Biochemist: The target is a DUF4276 domain-containing protein from Halobacteria: MSHALFLVEGPDDDRFVKDVLEPEMDEHAEVFKYSEKPNDVVDQTIALFAGEHDSHYYVTDLDRGTDERGDCSNCDQRERHERRRYDIKSPFSILVAVDAVEGWYLAGVPDEMANEMAVYPPSDTTYVGKDEFVEVFCESDYESQEQLKIDITQKYEYDYDLARQRNDSFAYVADAVGL

The starting antibody Fv, numbered sequentially along each chain, is: VH: EVQLQESGPSLVKPSQTLSLTCSVTGDLSLLADWSWIRKFPGNKLEYMGYIFPVDYTNYHPSLKSRISITRDTSKNQYYLQLNSVTTEDTATYYCARDELAYWGQGTSVTVSS VL: DIVLTQSPATLSVTPGDSVSLSCRASQSVGFGLHWYQQKSHESPRLLIKYIAELQSGIPSRFSGSGSGTDFTLSINSVETEDFGMYFCQQSYDTIVTFGGGTKLEIK

Predicted complex (target, then binder):
């Protein structure tokens, strides 16, 4: 069985890779959460494991409209920023979630599922960052954003074709990891 | 499936160094973190620290002056060394993997004269 | 250090009862709150990650909830194999800490 290495920011990305991407991939996903370690440890870990898997991916959010992660307004800028941050080189492909992984979560929620959950995602989720996800969550009866994300990926059946239609960055990632 | 087994002495004298080994078998990702945890009499759990690839370690501040966590990836073994032990270090010691998802069986260590 | 206070210290119940175990953090731990079970003479077993994420192989009668500083592990219709110690653990801070535990015992 082939193995893919995913470098992701944190637990929400980890869950998305393991619950949504991996089940439709021909590879087992191994996930490293980079926000939990000092930058030099992340840098050295990336260098150590480069080429140790069949596929290598670094997942990051575009995060337009927040300056705390640098001044990135498009995917090319975000890719260059992240490659510089951790000295990321071949064989890693940079995968950018637009506007954040939260948009990928909502992208696969079809109308029937949305009605059952009382959670109403927009038809174009490329505008969904963390604040926009909070707005959807606050209109729901869910007790926490985490329970909402868990239900989307574990309780209900995520709609991959719809997600491709609603979020071009998901469509790109789906093609890149071989969905 | 990942299996972890602690080994080492069950009795250590005060002021000596406690040395334990965690041996790992099964699904062997080298990317995981490896932790040591101890459970005192009375069911109190204390996280001691971890080691991560590139030999990055993070220790509980109360133990930092006398703890060492190391590894030998060629043997899939992880080691705990605790210096200058006292009777208050009497506990069951566990190794754990992957953010405390998988635990060993534990090994009971008594520090006594 | 973030202190996790579990209550009650001991909970005596009859199989079939539904119970809730409390964990209160001394400061917000965000979503980094996890639950473990430890039966007599066994190692701890991860039940729930990130407040509410039930782990593979854990019975659906277990559930987690809460936010910020107040967290709950719920067991619907306790079974005889559920008796033992339950610990919460936070991973929000770089210094990981555990709660003092709740002993679930037969009445």
């Amino acid at each position: 069985m082939s193995h893919a290495l995913f470098l992701v920011e944190g637990p929400d990305d980890d869950r998305f890779v393991k619950d949504v991407l991996e089940p439709e991939m021909d590879e087992h996903a191994e996930v490293f959460k980079y926000s939990e370690k000092p930058n030099d440890v992340v840098d050295q870990t990336i260098a150590l494991f480069a080429g140790e898997h069949d596929s290598h991916y670094y997942v990051t959010d575009l995060d337009r409209g927040t300056d705390e992660r640098g001044d990135c307004s498009n995917c090319d800028q975000r890719e260059r920023h992240e490659r510089r941050r951790y000295d990321i080189k071949s064989p890693f492909s940079i995968l950018v979630a637009v506007d954040a992984v939260e948009g990928w979560y909502l992208a696969g929620v079809p109308d029937e599922m949305a009605n059952e959950m009382a959670v109403y995602p927009p038809s174009d989720t490329t505008y969904v960052g963390k604040d926009e996800f909070v707005e959807v969550f606050c209109e729901s009866d869910y007790e926490s954003q985490e329970q909402l994300k868990i239900d989307i990926t574990q309780k209900y059946e995520y709609d991959y074709d719809l997600a491709r239609q609603r979020n071009d960055s998901f469509a790109y990632v789906a093609d890149a990891v071989g969905l | 499936e990942v299996q972890l087994q602690e080994s080492g002495p069950s009795l250590v004298k005060p002021s000596q160094t406690l040395s334990l080994t965690c041996s790992v078998t099964g699904d062997l990702s080298l990317l995981a973190d490896w932790s040591w945890i101890r459970k005192f009499p009375g069911n109190k759990l204390e996280y001691m620290g971890y080691i991560f690839p590139v030999d990055y370690t993070n220790y509980h501040p109360s133990l930092k002056s006398r703890i060492s966590i190391t590894r030998d990836t060629s043997k899939n073994q992880y080691y705990l060394q605790l210096n200058s032990v006292t009777t208050e270090d009497t506990a069951t010691y566990y190794c754990a993997r992957d953010e405390l998802a998988y635990w060993g069986q534990g090994t009971s260590v008594t520090v006594s004269s | 250090d973030i202190v996790l206070t579990q209550s009650p210290a001991t909970l005596s119940v009859t199989p079939g009862d539904s119970v809730s175990l409390s964990c209160r953090a001394s400061q917000s731990v965000g979503f980094g709150l996890h639950w473990y079970q430890q039966k007599s003479h066994e190692s701890p077993r991860l039940l729930i990650k990130y407040i509410a994420e039930l782990q593979s192989g854990i019975p659906s009668r277990f559930s987690g909830s809460g936010s910020g500083t107040d967290f709950t592990l719920s067991i619907n219709s306790v079974e005889t194999e559920d008796f033992g110690m339950y610990f919460c653990q936070q991973s929000y801070d770089t210094i990981v800490t555990f709660g003092g535990g709740t002993k679930l015992e037969i009445k």

Structural biologist: Every structure and binding outcome here is predicted, not measured.

Biochemist: What does light-chain E53L do?

Structural biologist: This CDR-L2 glutamate forms a salt bridge with target R15, hydrogen-bonds to Q154 and touches I150, though it lies near the acidic D19. The variant comes out far behind in the prediction, with no reliable placement on the target. Leucine cannot replace those polar bonds, which probably anchor the loop.

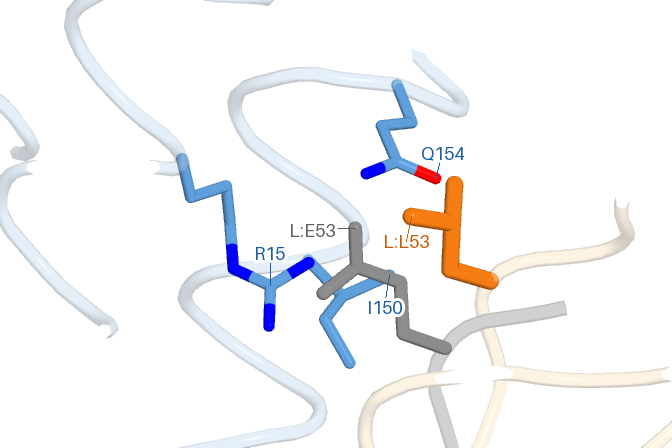
Light-chain E53L beside target R15, I150 and Q154, with the old side chain gray, the new one orange and target residues blue. Only one of the repeated predictions is pictured each time, with dashes for its possible hydrogen bonds; some don't hold up in repeat predictions, and the text doesn't count them.

Biochemist: And heavy-chain Y50F with E99K?

Structural biologist: Y50 rests against target K37, while E99 in CDR-H3 pairs with target K33, close to E36. The prediction puts the variant about level with the incumbent, which stays. F50 only grazes K37, and K99 pairs with E36 but approaches K37's positive charge. Heavy-chain D33 gains a salt bridge to K37, while light-chain Y50 loses its hydrogen bond to K33. Gains and losses seem to cancel on this patch of mixed charge.

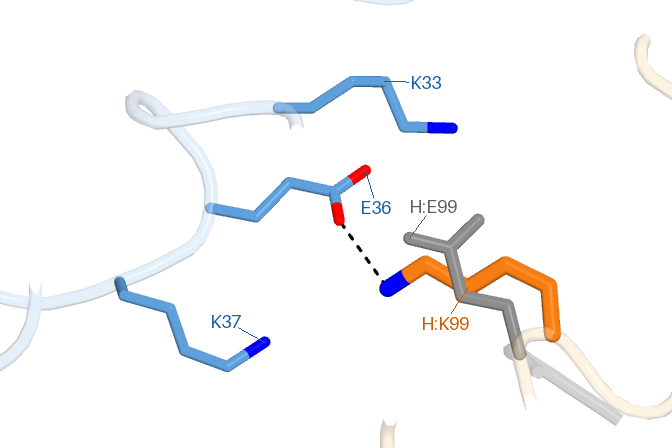
Heavy-chain E99K with target K33, E36 and K37.

Biochemist: What about light-chain Y50F?

Structural biologist: That CDR-L2 tyrosine lies against target P11 and hydrogen-bonds to K33. The variant falls far behind in the prediction, and its position becomes uncertain. Only the hydroxyl is removed, so its bond probably matters, although the previous variant lost that bond without penalty, perhaps compensated by new salt bridges.

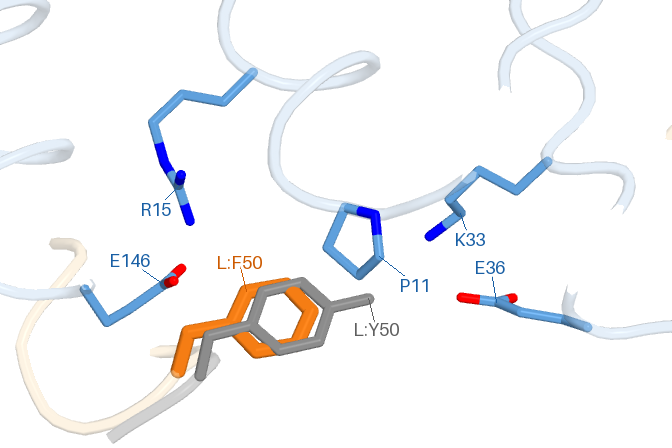
Light-chain Y50F with target P11, R15, K33, E36 and E146.

Biochemist: Suppose we combine heavy-chain F52E, V54Q and E99R?

Structural biologist: In CDR-H2, F52 sits among target F32, K37, V41 and T45, and V54 touches Q44; E99 pairs with K33. This combination lands far behind in the prediction, without a dependable complex. Putting a charge into F52's largely nonpolar site is a plausible cause, but the substitutions cannot be separated.

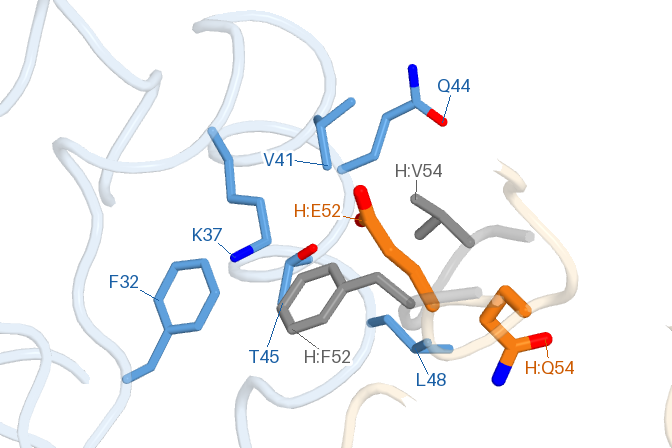
Heavy-chain V54Q and F52E, overlaid on the earlier design's pose, with target F32, K37, V41, Q44, T45 and L48.

Biochemist: How about heavy-chain V54T with light-chain T94S?

Structural biologist: V54 touches target Q44, and T94 in CDR-L3 makes no lasting contact. Predicted binding is about unchanged, so the incumbent stays. T54 meets Q44 and T45, S94 stays clear, and heavy-chain L31 trades target F32 for L5. Threonine's valine-like shape probably explains the tolerance.

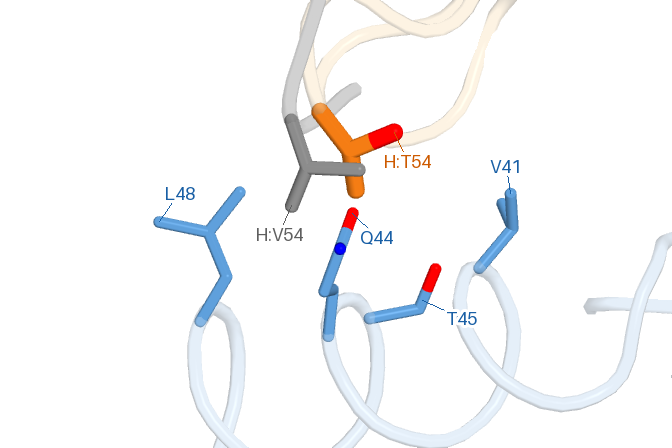
Heavy-chain V54T with target V41, Q44, T45 and L48.

Biochemist: What happens with heavy-chain L30P and L31N?

Structural biologist: Both CDR-H1 leucines touch target F49, and L31 also meets E30 and F32. The prediction leaves this pair far behind, with no trustworthy binding geometry. Proline may distort the loop, and asparagine is a poor partner for aromatic rings; either could be responsible.

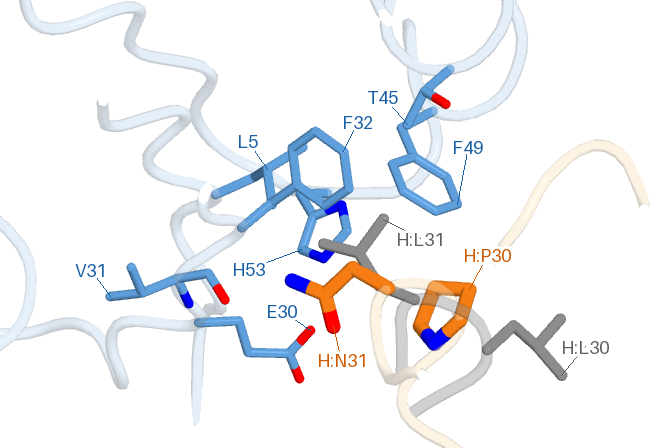
Heavy-chain L31N and L30P with target L5, E30, V31, F32, T45, F49 and H53.

Biochemist: And heavy-chain F52T, P53N and E99L together?

Structural biologist: F52 occupies the site by target F32 and V41, P53 leans on F49, and E99 pairs with K33. The variant comes out far behind in the prediction and cannot be placed with confidence. Losing nonpolar surface in CDR-H2 along with a salt bridge is probably too much.

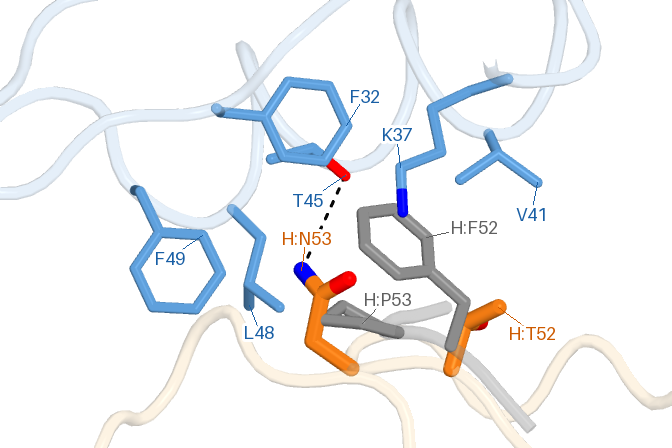
Heavy-chain P53N and F52T with target F32, K37, V41, T45, L48 and F49.

Biochemist: What of heavy-chain L31F with V54D?

Structural biologist: L31 nestles against target E30, F32 and F49, and V54 against Q44. In the prediction, the pair trails far behind, and no clear arrangement emerges. The ring may be too bulky, or aspartate may be costly to shield from water against the target's helix.

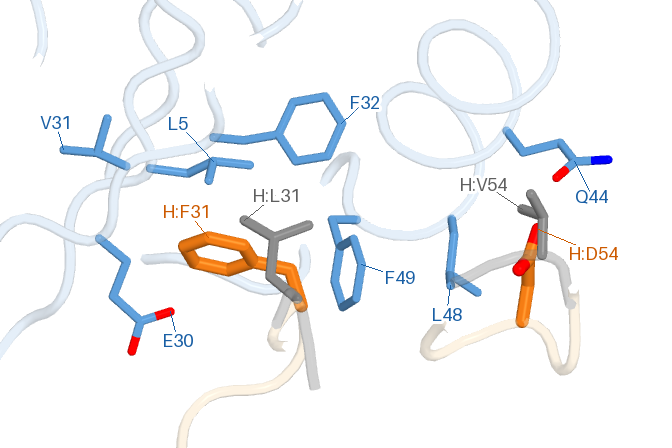
Heavy-chain L31F and V54D with target L5, E30, V31, F32, Q44, L48 and F49.

Biochemist: What does heavy-chain S29K do?

Structural biologist: This CDR-H1 serine hydrogen-bonds to target E30. The variant comes out ahead in the prediction and becomes the incumbent. K29 lies against E30, though also near the positive target K18. Heavy-chain L30 now reaches target H53, and L31 adds L5 and T45. No salt bridge to E30 appears, so the gain may come from better seating of the loop.

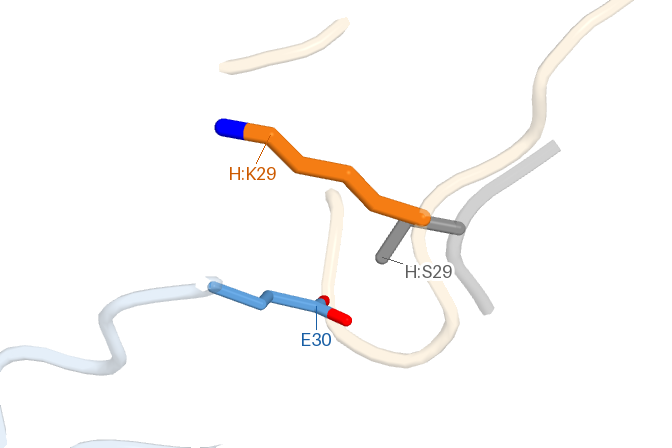
Heavy-chain S29K with target E30.

Biochemist: And heavy-chain L31I with P53V?

Structural biologist: L31 now touches target L5, E30, F32, T45 and F49, with a backbone hydrogen bond to E30; P53 touches F49. The prediction puts this pair ahead, and both substitutions carry forward. I31 keeps that bond and the nonpolar partners, V53 keeps F49, and heavy-chain K29 is no longer near target K18. Branched aliphatic side chains may fit this patch better, but the contacts change little and neither earns sole credit.

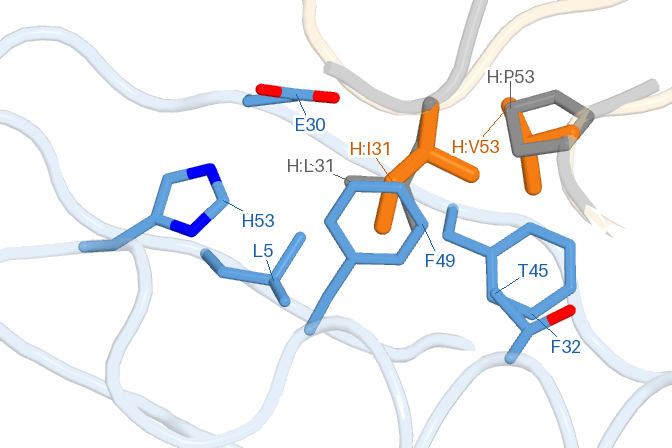
Heavy-chain L31I and P53V with target L5, E30, F32, T45, F49 and H53.

Biochemist: What about heavy-chain K29S with light-chain L54S?

Structural biologist: K29 lies against target E30, and L54 in CDR-L2 makes a backbone hydrogen bond to target Q154. This one comes out behind in the prediction. S29 still touches E30, while S54 only brushes Q154. Lysine's earlier gain suggests the reversion is the cost, though the light chain may contribute.

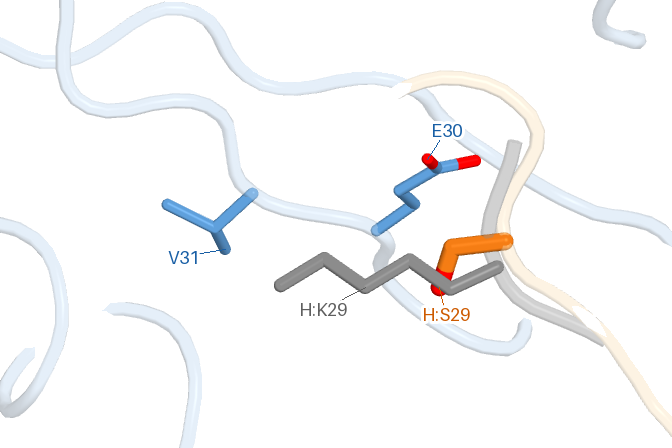
Heavy-chain K29S with target E30 and V31.

Biochemist: How does heavy-chain V54T fare alone?

Structural biologist: V54 still touches just target Q44. The prediction is roughly a tie, leaving the incumbent in place. T54 adds T45 and L48, but heavy-chain Y56 loses target K37 and light-chain L54 loses its bond to Q154. Extra contacts need not mean stronger predicted binding.

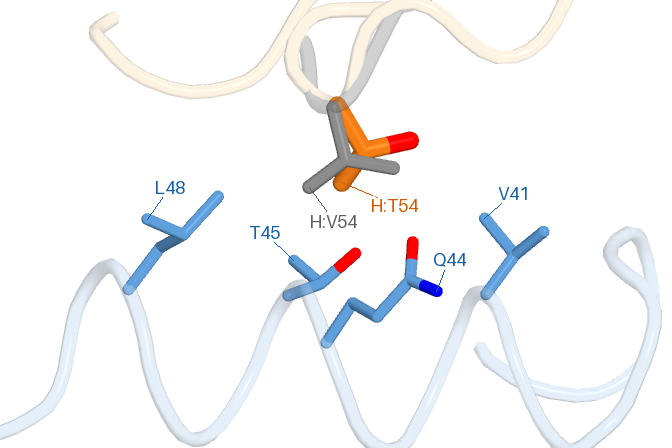
Heavy-chain V54T with target V41, Q44, T45 and L48.

Biochemist: And heavy-chain W34D and V54T with light-chain L54K?

Structural biologist: W34 has no persistent target contact, V54 meets target Q44, and L54's backbone bonds to Q154. The variant finishes about even in the prediction and is not kept. D34 stays off the target, T54 touches Q44 and T45, and K54 hardly reaches Q154. That backbone bond appears dispensable.

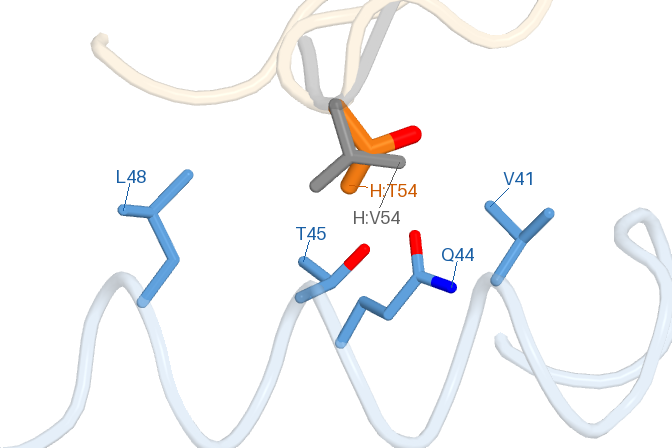
Heavy-chain V54T with target V41, Q44, T45 and L48.

Biochemist: What about heavy-chain F52M and E99D with light-chain L54F?

Structural biologist: F52 contacts target F32, K37, V41 and T45, E99 pairs with K33, and L54 bonds to Q154. The result is far behind in the prediction. D99 and F54 keep those bonds, but M52 loses T45, and heavy-chain Y50 and Y56 both lose K37. Flexible methionine may support this aromatic cluster poorly, though its effect is not isolated.

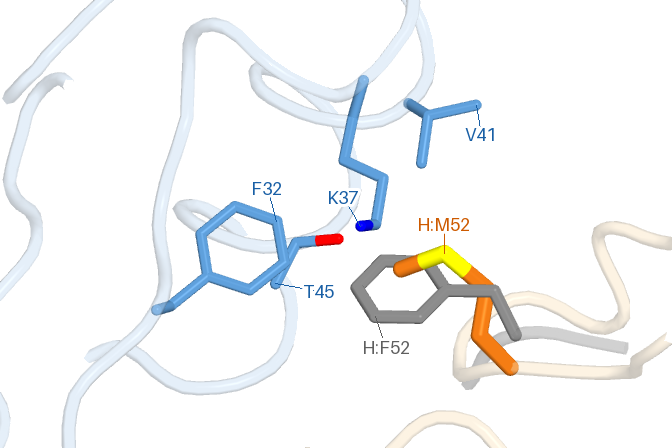
Heavy-chain F52M with target F32, K37, V41 and T45.

Biochemist: And heavy-chain Y50D?

Structural biologist: This tyrosine rests on target K37. The variant is neither clearly ahead nor behind in the prediction, so the incumbent remains. D50 makes no stable target contact, suggesting that the ring contributes little.

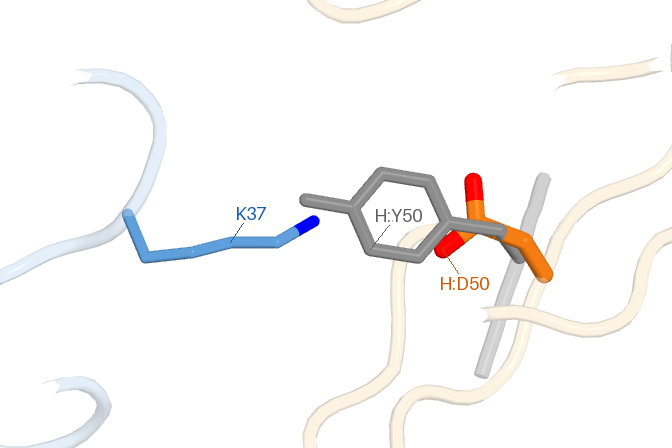
Heavy-chain Y50D with target K37.

Biochemist: What happens with heavy-chain W34D plus light-chain G32Y and I51A?

Structural biologist: None of the old residues touches the target consistently. Together the substitutions come out ahead in the prediction, giving a new incumbent. Y32 in CDR-L1 now lies against target P11, while D34 and A51 stay clear. Light-chain E53 regains its hydrogen bond to target Q154, again near D19, and heavy-chain F52 loses T45. Aromatic rings pack well on proline, so Y32 is a likely contributor, but no variant isolates it.

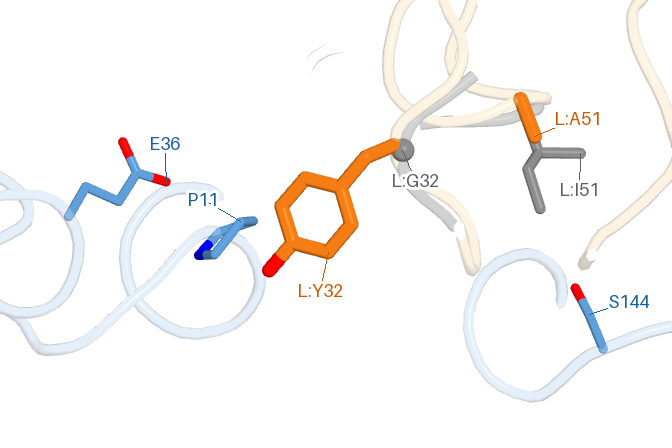
Light-chain G32Y and I51A with target P11, E36 and S144.

Biochemist: And heavy-chain F52W with V54L?

Structural biologist: F52 touches target F32, K37 and V41, and V54 touches Q44. The prediction places this variant behind the incumbent. L54 adds L48, but W52 loses V41, heavy-chain I31 loses T45, and heavy-chain Y50 and Y56 lose K37. The larger side chains may push their neighbors off the target.

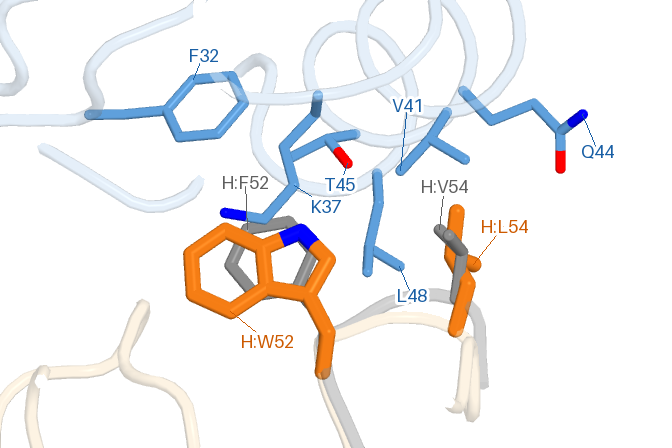
Heavy-chain F52W and V54L with target F32, K37, V41, Q44, T45 and L48.

Biochemist: Which design is best overall?

Structural biologist: The incumbent, carrying heavy-chain S29K, L31I, W34D and P53V with light-chain G32Y and I51A. It comes out far ahead of the start in the prediction, with a confidently modelled interface. Its sequence is: VH: EVQLQESGPSLVKPSQTLSLTCSVTGDLKLIADDSWIRKFPGNKLEYMGYIFVVDYTNYHPSLKSRISITRDTSKNQYYLQLNSVTTEDTATYYCARDELAYWGQGTSVTVSS VL: DIVLTQSPATLSVTPGDSVSLSCRASQSVGFYLHWYQQKSHESPRLLIKYAAELQSGIPSRFSGSGSGTDFTLSINSVETEDFGMYFCQQSYDTIVTFGGGTKLEIK

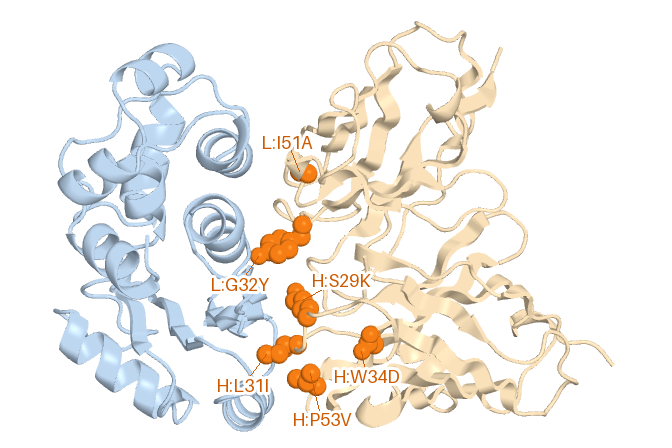
The final complex, with the target pale blue, the binder pale orange and side chains that differ from the start as orange spheres.

Biochemist: So what does this target want from a binder?

Structural biologist: The predictions favor nonpolar cover for target L5, F32, V41 and F49, supplied by heavy-chain L30, I31, F52 and V53, with lysine at heavy-chain 29 beside target E30. Every variant replacing F52 falls behind, though always alongside other substitutions. Heavy-chain 54 accepts valine or threonine, while heavy-chain 50 is permissive and 99 can tolerate a charge reversal in combination.

On the light chain, they favor glutamate at 53 for target R15 and Q154, tyrosine at 50 for K33 and P11, and probably tyrosine at 32 against P11. Avoid stripping the polar groups from light-chain E53 and Y50, and be wary of polar or oversized replacements at heavy-chain 31 and 52.